# Mutational analysis of a minibinder against a pineapple Bet v I/Major latex protein

A methionine on a helix of the target, a Bet v I/Major latex protein domain-containing protein from Ananas comosus, lies in the middle of the site examined here, flanked by polar side chains and nearby loops. The binder is a helical minibinder of 79 residues. All structures and effects on binding are computed with a model, and none is measured.

Target sequence: MVAGCVSDEAKFAVGLDRLWKVFRDDHVHLPKMVPDHVASAEIVEGDGGPGTVKKIAFTPAAKIVTYVKRRLVMLDESNHVFKYEVLEGGVSEKIKSQTFEFKFESTGDETCVVELKVEYDTVDDEPLGAEEEKKLIQGPFMLFRGVEQYLLANPGA

Starting binder sequence: QTIEELANDPRYGLSPQDQYMFKMMLSVFRSAMALAARKGGGAREAASEAAREQMLEDVSNYFGEDSELTRDVKRLLYQ

Folding the sequences together gives this model.
Amino acid sequence: MVAGCVSDEAKFAVGLDRLWKVFRDDHVHLPKMVPDHVASAEIVEGDGGPGTVKKIAFTPAAKIVTYVKRRLVMLDESNHVFKYEVLEGGVSEKIKSQTFEFKFESTGDETCVVELKVEYDTVDDEPLGAEEEKKLIQGPFMLFRGVEQYLLANPGA
Amino acid sequence: QTIEELANDPRYGLSPQDQYMFKMMLSVFRSAMALAARKGGGAREAASEAAREQMLEDVSNYFGEDSELTRDVKRLLYQ
């Protein structure tokens, strides 16, 4: 078992409040905003605060990953940070446990930066390679890009 | 050959997951280009370039900067 950590950031052409609102409440928004990728999303335990478990079901086009269940382990509304741990599903059989921490920072009225930190433990003593680590970052950010395009196409949303 | 055709081209040996991720990147790119096309003059050119840069960055990060797919995407974006 080897512990690892990978982080990165991405800039978005939408304001902090718009992007934060979507991902804080992604069970409400994702099936509508990125229907090509998310088939359904729901709370399966809890009320939306820390401890809440959500199930995100992906479309059949994903083939490899049909759903993920995750628990919200930290929510900081003031600093626009949330962290979740994956309970079921995900993209790699090499990973025993993983957490995703997102921090949103404003860079202007219609721009923001999202920092993502992924912490993980491997199943065996073989560490993830750099390419595998980048894939942990890229999956979530591609959902963010889909939402960004939706918000840009729908300024009233 | 179009960028859309690359997703299913057997020469790249893409796994089903890698094909899916590439198609997702392409969907985002097409949405960005459609929005850019709604702009005029210099704003259109700037938004189109930003869309191409983001597409290349996404592909490069996932598939590797030096992969054959990344090189072909770059060529087709800027031909």

In the starting model, binder M21, M24, M25 and V28 on helix 2 and D58 on helix 3 surround that methionine, target M142. Binder Y20 reaches the target's loops, and binder D18 forms a salt bridge with target K135. Each candidate is made from and compared with the template, the best design up to that point.

(1) M24→P + S27→I is strongly disfavored by the calculation. In the template, binder M24 rests against target H37, M142 and L143, while binder S27 only grazes target D36. The candidate cannot be placed reliably on the target. Proline lacks a backbone NH and probably distorts helix 2, although its effect is not separated from that of the isoleucine. The starting design remains the template.

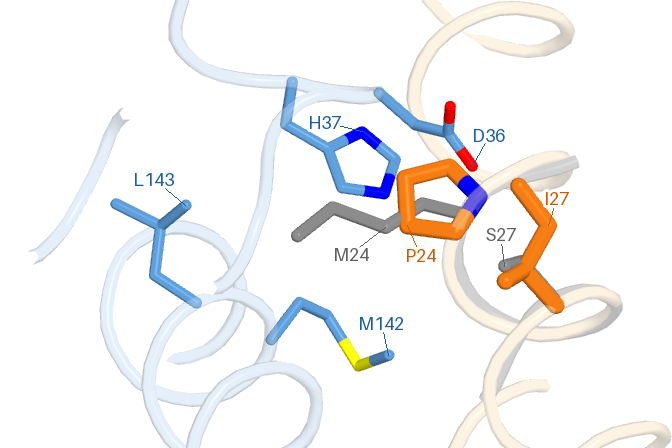
M24→P + S27→I laid onto the template's pose, with old side chains in gray, new ones in orange, and target D36, H37, M142 and L143 in blue. The close-ups each come from a single predicted structure, whose polar contacts are dashed; the description keeps to bonds found in a majority of the models.

(2) M24→L leaves predicted affinity about the same. Leucine keeps the contacts with target H37 and M142 but no longer reaches L143, and binder Y20 loses its contact with target A62. A shorter, branched hydrophobic side chain appears to be an adequate substitute with no clear advantage, and it is not carried forward.

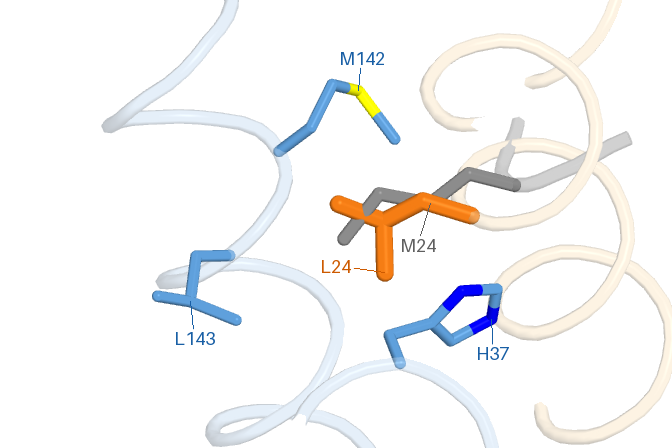
M24→L beside target H37, M142 and L143.

(3) M21→S + L35→Q underperforms by a wide margin in silico and is discarded. Both positions lie on helix 2, where the methionine meets target G139 and M142 and the leucine meets target L152. The model finds no dependable binding arrangement for the candidate. Loss of nonpolar surface at separate points along the helix is a plausible cause, but the share of each mutation is unknown.

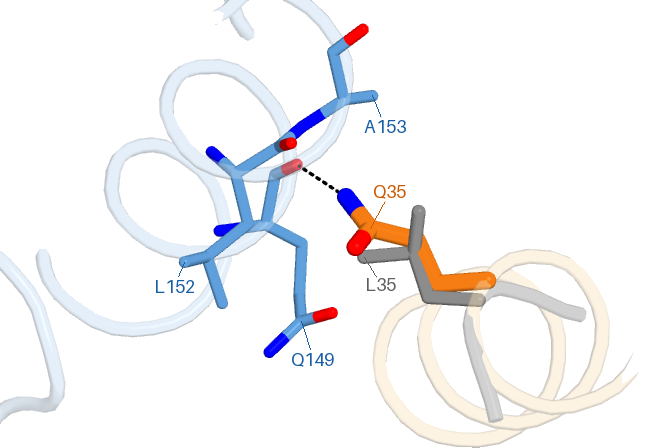
L35→Q with target Q149, L152 and A153.

(4) The calculation is indifferent to Q17→E + R38→Q. Near the start of helix 2, glutamate lies against target I64 as glutamine does. At the other end, the arginine's marginal contact with target A153 gives way to no persistent contact. Neither change of charge seems to matter much at these edges of the interface, and the template stands.

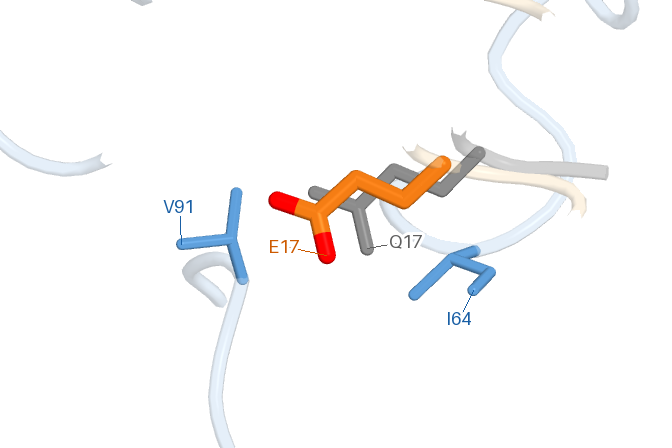
Q17→E with target I64 and V91.

(5) K23→D + D58→E outperforms the template in silico. On helix 3, binder E58 keeps the aspartate's contact with target M142 and adds a salt bridge to target R145 and a backbone hydrogen bond with target Q138. On helix 2, binder D23 brushes target H37, whereas the lysine has no stable partner. Binder Y20 also gains a hydrogen bond to the H37 backbone. Glutamate's longer reach may help, but so may the charge reversal at position 23, and the two are not tested apart. Both mutations enter the template.

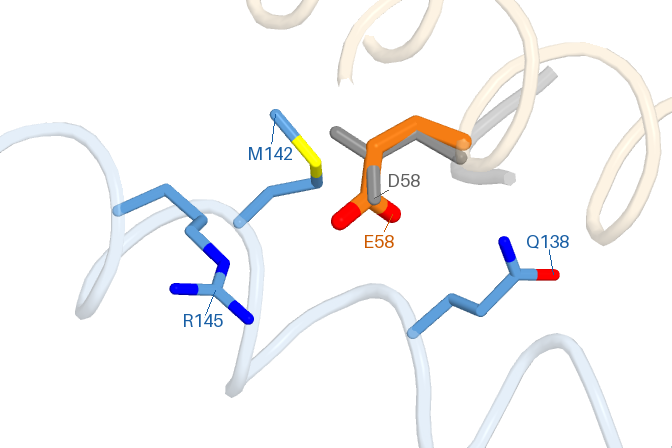
D58→E with target Q138, M142 and R145.

(6) V28→W + Y62→D is expected to reduce affinity sharply. Binder V28 fits against target M142 and R145, and binder Y62, on helix 3, lies along target K135 and Q138, with a backbone hydrogen bond to the latter. No credible complex emerges for the candidate. Tryptophan may be too bulky for the valine's space, and aspartate cannot supply the tyrosine's broad ring surface. Either could account for the result, and neither is kept.

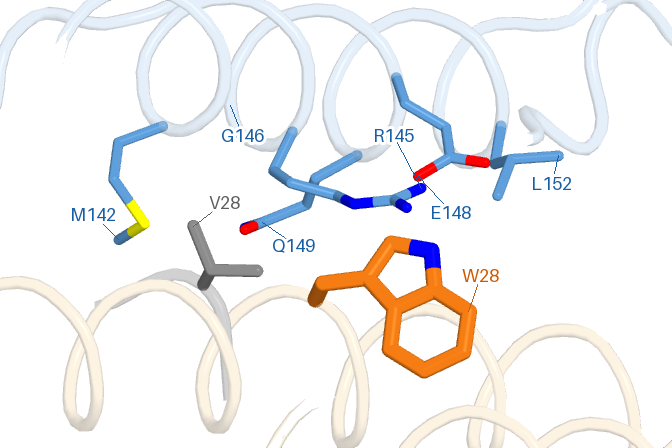
V28→W among target M142, R145, G146 and Q149.

(7) Y20→F is favored by the calculation. The tyrosine, on helix 2, hydrogen-bonds to the backbone of target H37 and touches target A61. Phenylalanine gives up that bond and nestles among target H37, F58 and A61. Elsewhere, binder P16 gains contact with target A62, and binder A32 gains a backbone hydrogen bond to target Q149. Because only a hydroxyl is removed, the result suggests that these loops suit a plain aromatic ring better than one whose polar tip needs a partner. This candidate becomes the template.

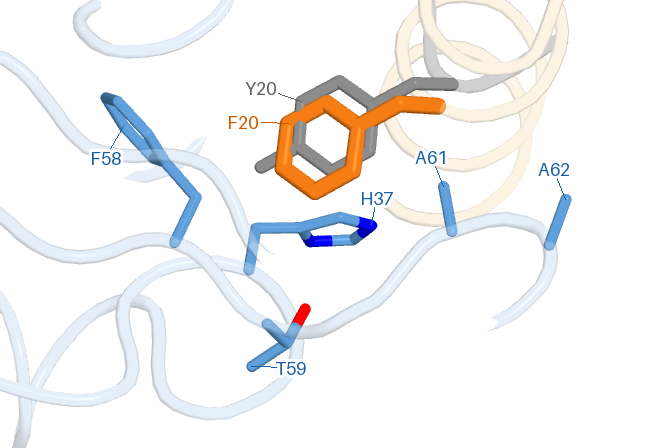
Y20→F with target H37, F58, T59, A61 and A62.

(8) M24→L + Y62→K underperforms severely in silico and is dropped. The template's methionine contacts target H37, M142 and L143, and its tyrosine contacts target K135 and Q138, but the candidate's placement is too uncertain for comparison. Since M24→L alone is neutral on an earlier template, suspicion falls on Y62→K. Lysine removes the aromatic ring and would bring a positive charge close to target K135.

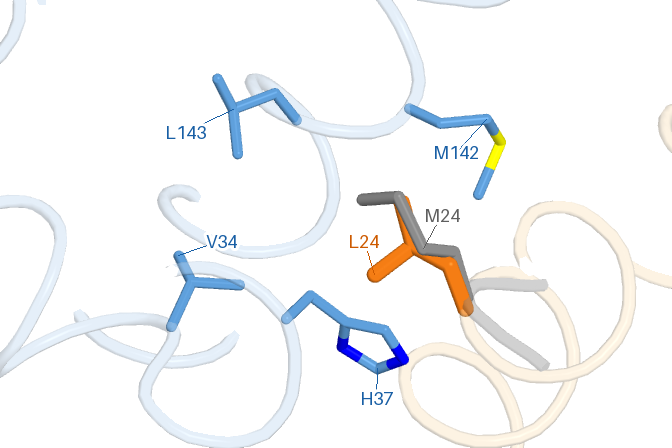
M24→L superimposed on the template's pose, with target V34, H37, M142 and L143.

(9) Q17→E + S48→A makes no appreciable difference to computed affinity. Binder Q17 touches target V91 in this template, and glutamate does not hold that contact. Position 48, on binder helix 3, has no lasting contact with the target as either serine or alanine. The V91 contact therefore looks dispensable, and the template is unchanged.

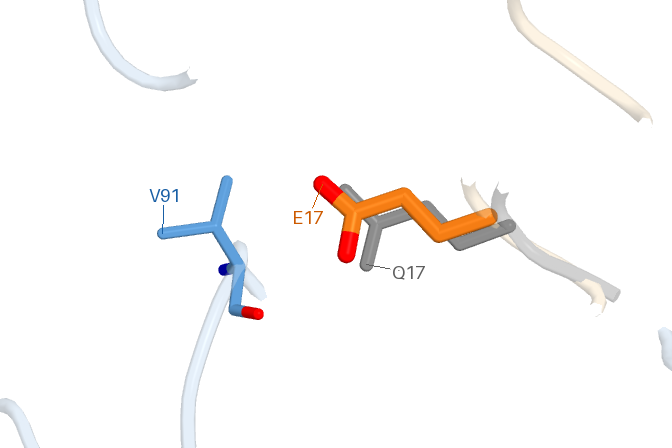
Q17→E with target V91.

(10) The calculation heavily disfavors M21→H + M24→Q. Together these binder methionines cover target H37, G139, M142 and L143, and with both replaced the model settles on no trustworthy pose. They sit one helical turn apart, so polar substitutions probably break up a continuous hydrophobic patch and make it costlier to bury. The loss cannot be assigned to either mutation alone, and the template keeps both methionines.

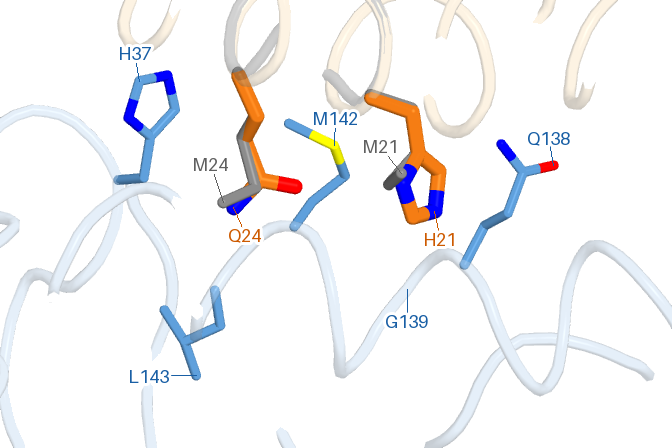
M21→H + M24→Q laid onto the template's pose, with target H37, Q138, G139, M142 and L143.

(11) Q17→K + N61→H performs on a par with the template in silico. Lysine loses the glutamine's contact with target V91. On helix 3, binder N61 only skims target E131, K134 and Q138, whereas histidine lies firmly against K134 and Q138. Binder E58 also gains a hydrogen bond to target Q138. The added contacts bring no evident net benefit, and the candidate is set aside.

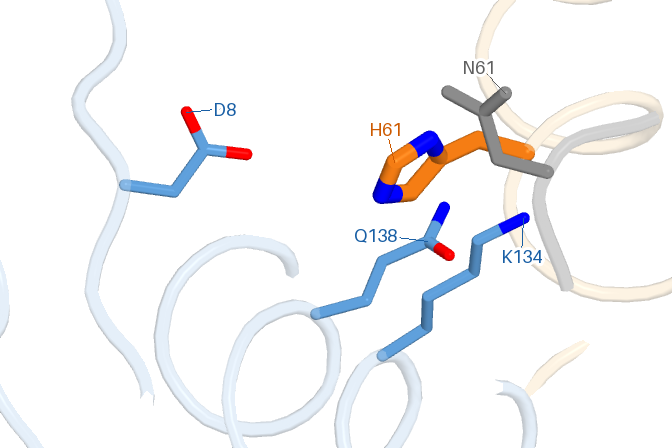
N61→H with target D8, K134 and Q138.

(12) S31→Q + A32→S is expected neither to enhance nor to reduce affinity. Both helix 2 positions face target Q149. Glutamine preserves the contact made by binder S31, while the new serine at position 32 retains the backbone hydrogen bond and adds another hydrogen bond to the same target residue. Such a bond may merely replace one made with water. Neither mutation is adopted.

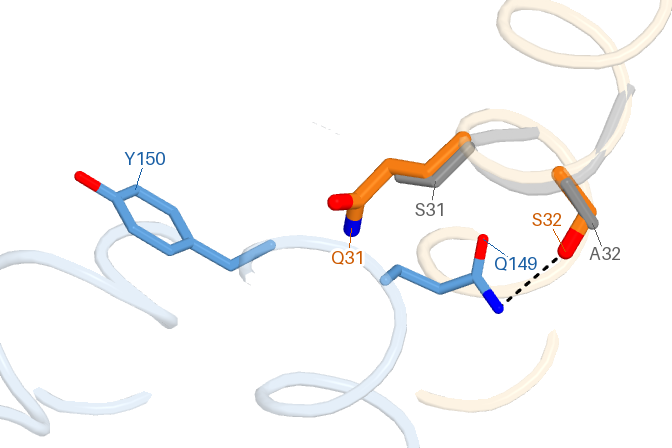
S31→Q + A32→S with target Q149 and Y150.

(13) With Q17→P + S31→R, predicted affinity is essentially unchanged. Arginine keeps the serine's contact with target Q149 and hydrogen-bonds to the backbone of target M33 and G146. Against this, binder A32 loses its backbone hydrogen bond to Q149, and proline gives up the contact with target V91, so gains and losses may cancel. Proline is probably tolerated here because position 17 lies at the beginning of helix 2, where its missing NH costs little. The template stays as it is.

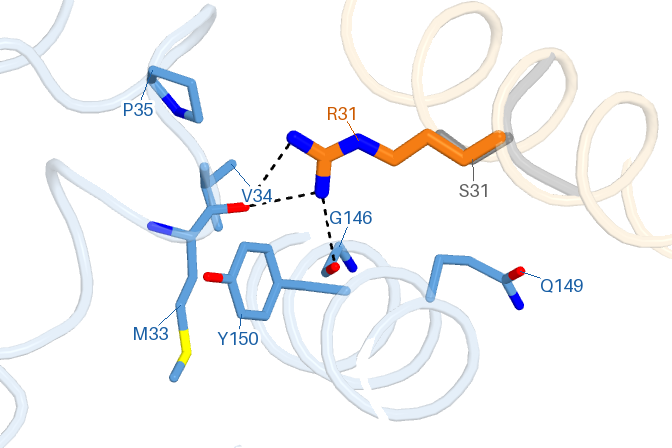
S31→R with target M33, V34, P35, G146, Q149 and Y150.

(14) M24→F + E58→D is expected to enhance affinity. Phenylalanine retains the methionine's contacts with target H37, M142 and L143 and extends to target V34. Aspartate, the starting residue at position 58, gives up the salt bridge to target R145 but still touches M142 and hydrogen-bonds to Q138. Binder Q54 now lies against R145 and hydrogen-bonds to it, and binder N61 bonds to Q138. Meanwhile, binder M21 loses contact with target G139, and binder Y62 loses its backbone bond with Q138. Better filling of the space between the target's loop and helix is a likely explanation, although the rearranged polar contacts could also contribute. Both mutations pass into the template.

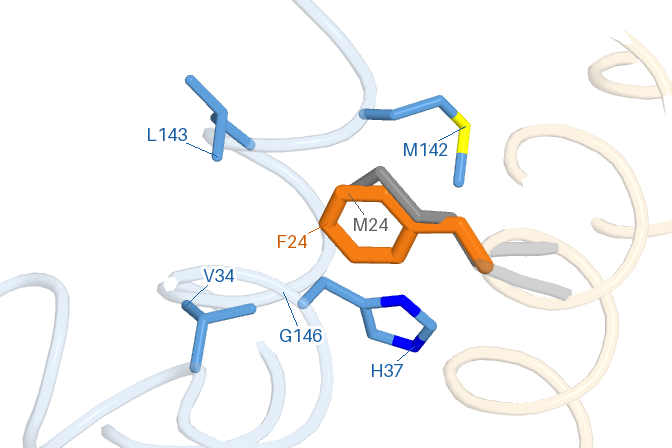
M24→F among target V34, H37, M142, L143 and G146.

(15) L35→A + Q54→N is disfavored by the calculation and is not retained. Binder L35 contacts target L152 and A153, and binder Q54, on helix 3, engages target R145. Neither shorter replacement maintains contact with the target. Binder A32 also loses its backbone bond to target Q149, and binder N61 disengages from target Q138. Side-chain reach appears to matter at one or both mutated positions.

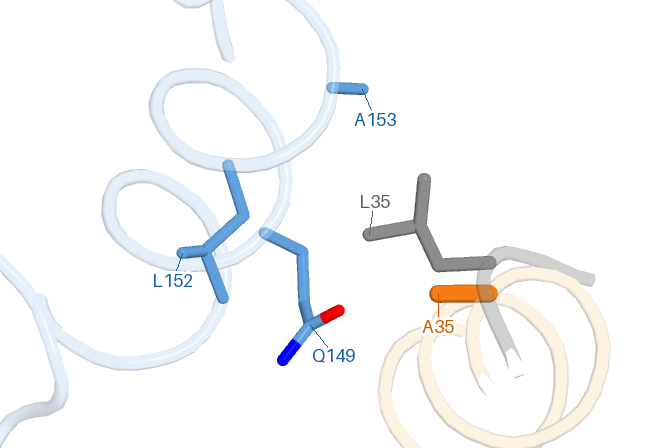
L35→A with target Q149, L152 and A153.

(16) F24→Q underperforms the template in silico. Glutamine stays against target H37 and hydrogen-bonds to it and to the backbone of target D36, but the ring's contacts with target V34, M142 and L143 disappear. Other contacts shift as well: binder S27 gains a hydrogen bond to D36, for example, while binder Q54 and N61 lose theirs to target R145 and Q138. This single mutation suggests that new polar bonds do not make up for lost hydrophobic burial at position 24. The phenylalanine is kept.

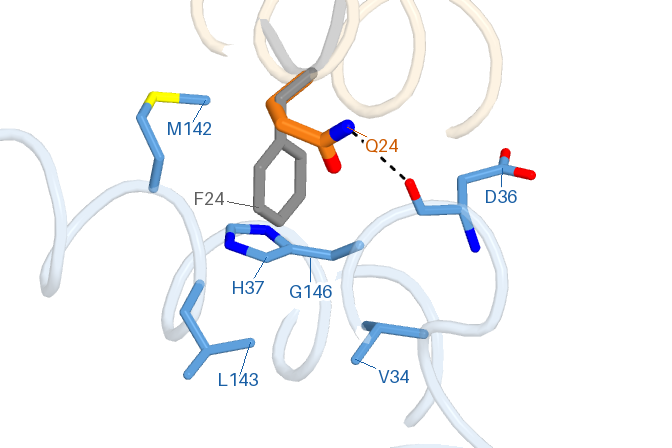
F24→Q with target V34, D36, H37, M142 and L143.

Candidate 14 is the best design overall. It far outperforms the starting design in silico, and its interface is predicted with confidence. Because position 58 returns to aspartate, its net mutations are Y20→F + K23→D + M24→F.

Final binder sequence: QTIEELANDPRYGLSPQDQFMFDFMLSVFRSAMALAARKGGGAREAASEAAREQMLEDVSNYFGEDSELTRDVKRLLYQ

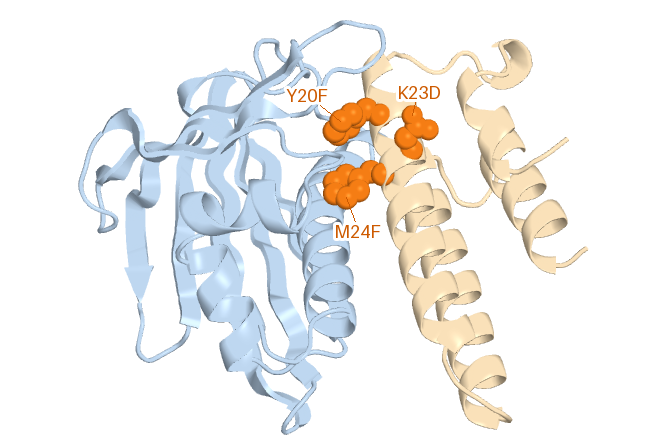
The final complex, with the target in pale blue, the binder in pale orange, and the side chains of Y20→F + K23→D + M24→F as orange spheres.

For this target, the predictions favor an unbroken helix that presents a hydrophobic face to target M142 and the adjacent loops. Phenylalanine is preferred at binder position 20, against target H37, F58 and A61. Position 24 calls for a large nonpolar side chain: methionine and leucine are comparable, and the best design uses phenylalanine, which spans target V34, H37, M142 and L143. Binder M21, M25 and the compact V28 complete this face, with L35 against target L152 and A153 and the aromatic Y62 along target K135 and Q138. Support for these latter positions comes from paired mutations or, for M25, from contacts alone.

Around this core, the favored design pairs binder D18 with target K135, binder Q54 with target R145, and binder D58 and N61 with target Q138. It also carries aspartate at position 23, whose own contribution is unresolved. Binder positions 17, 31, 32, 38, 48 and 61 tolerate the substitutions tried, but extra contacts at the rim bring no clear computed gain. The predictions argue against polar residues at position 24 and, less directly, against proline in the middle of helix 2, polar residues at 21, great bulk at 28, a small or polar residue at 35, a shorter side chain at 54, and a charge in place of the ring at 62.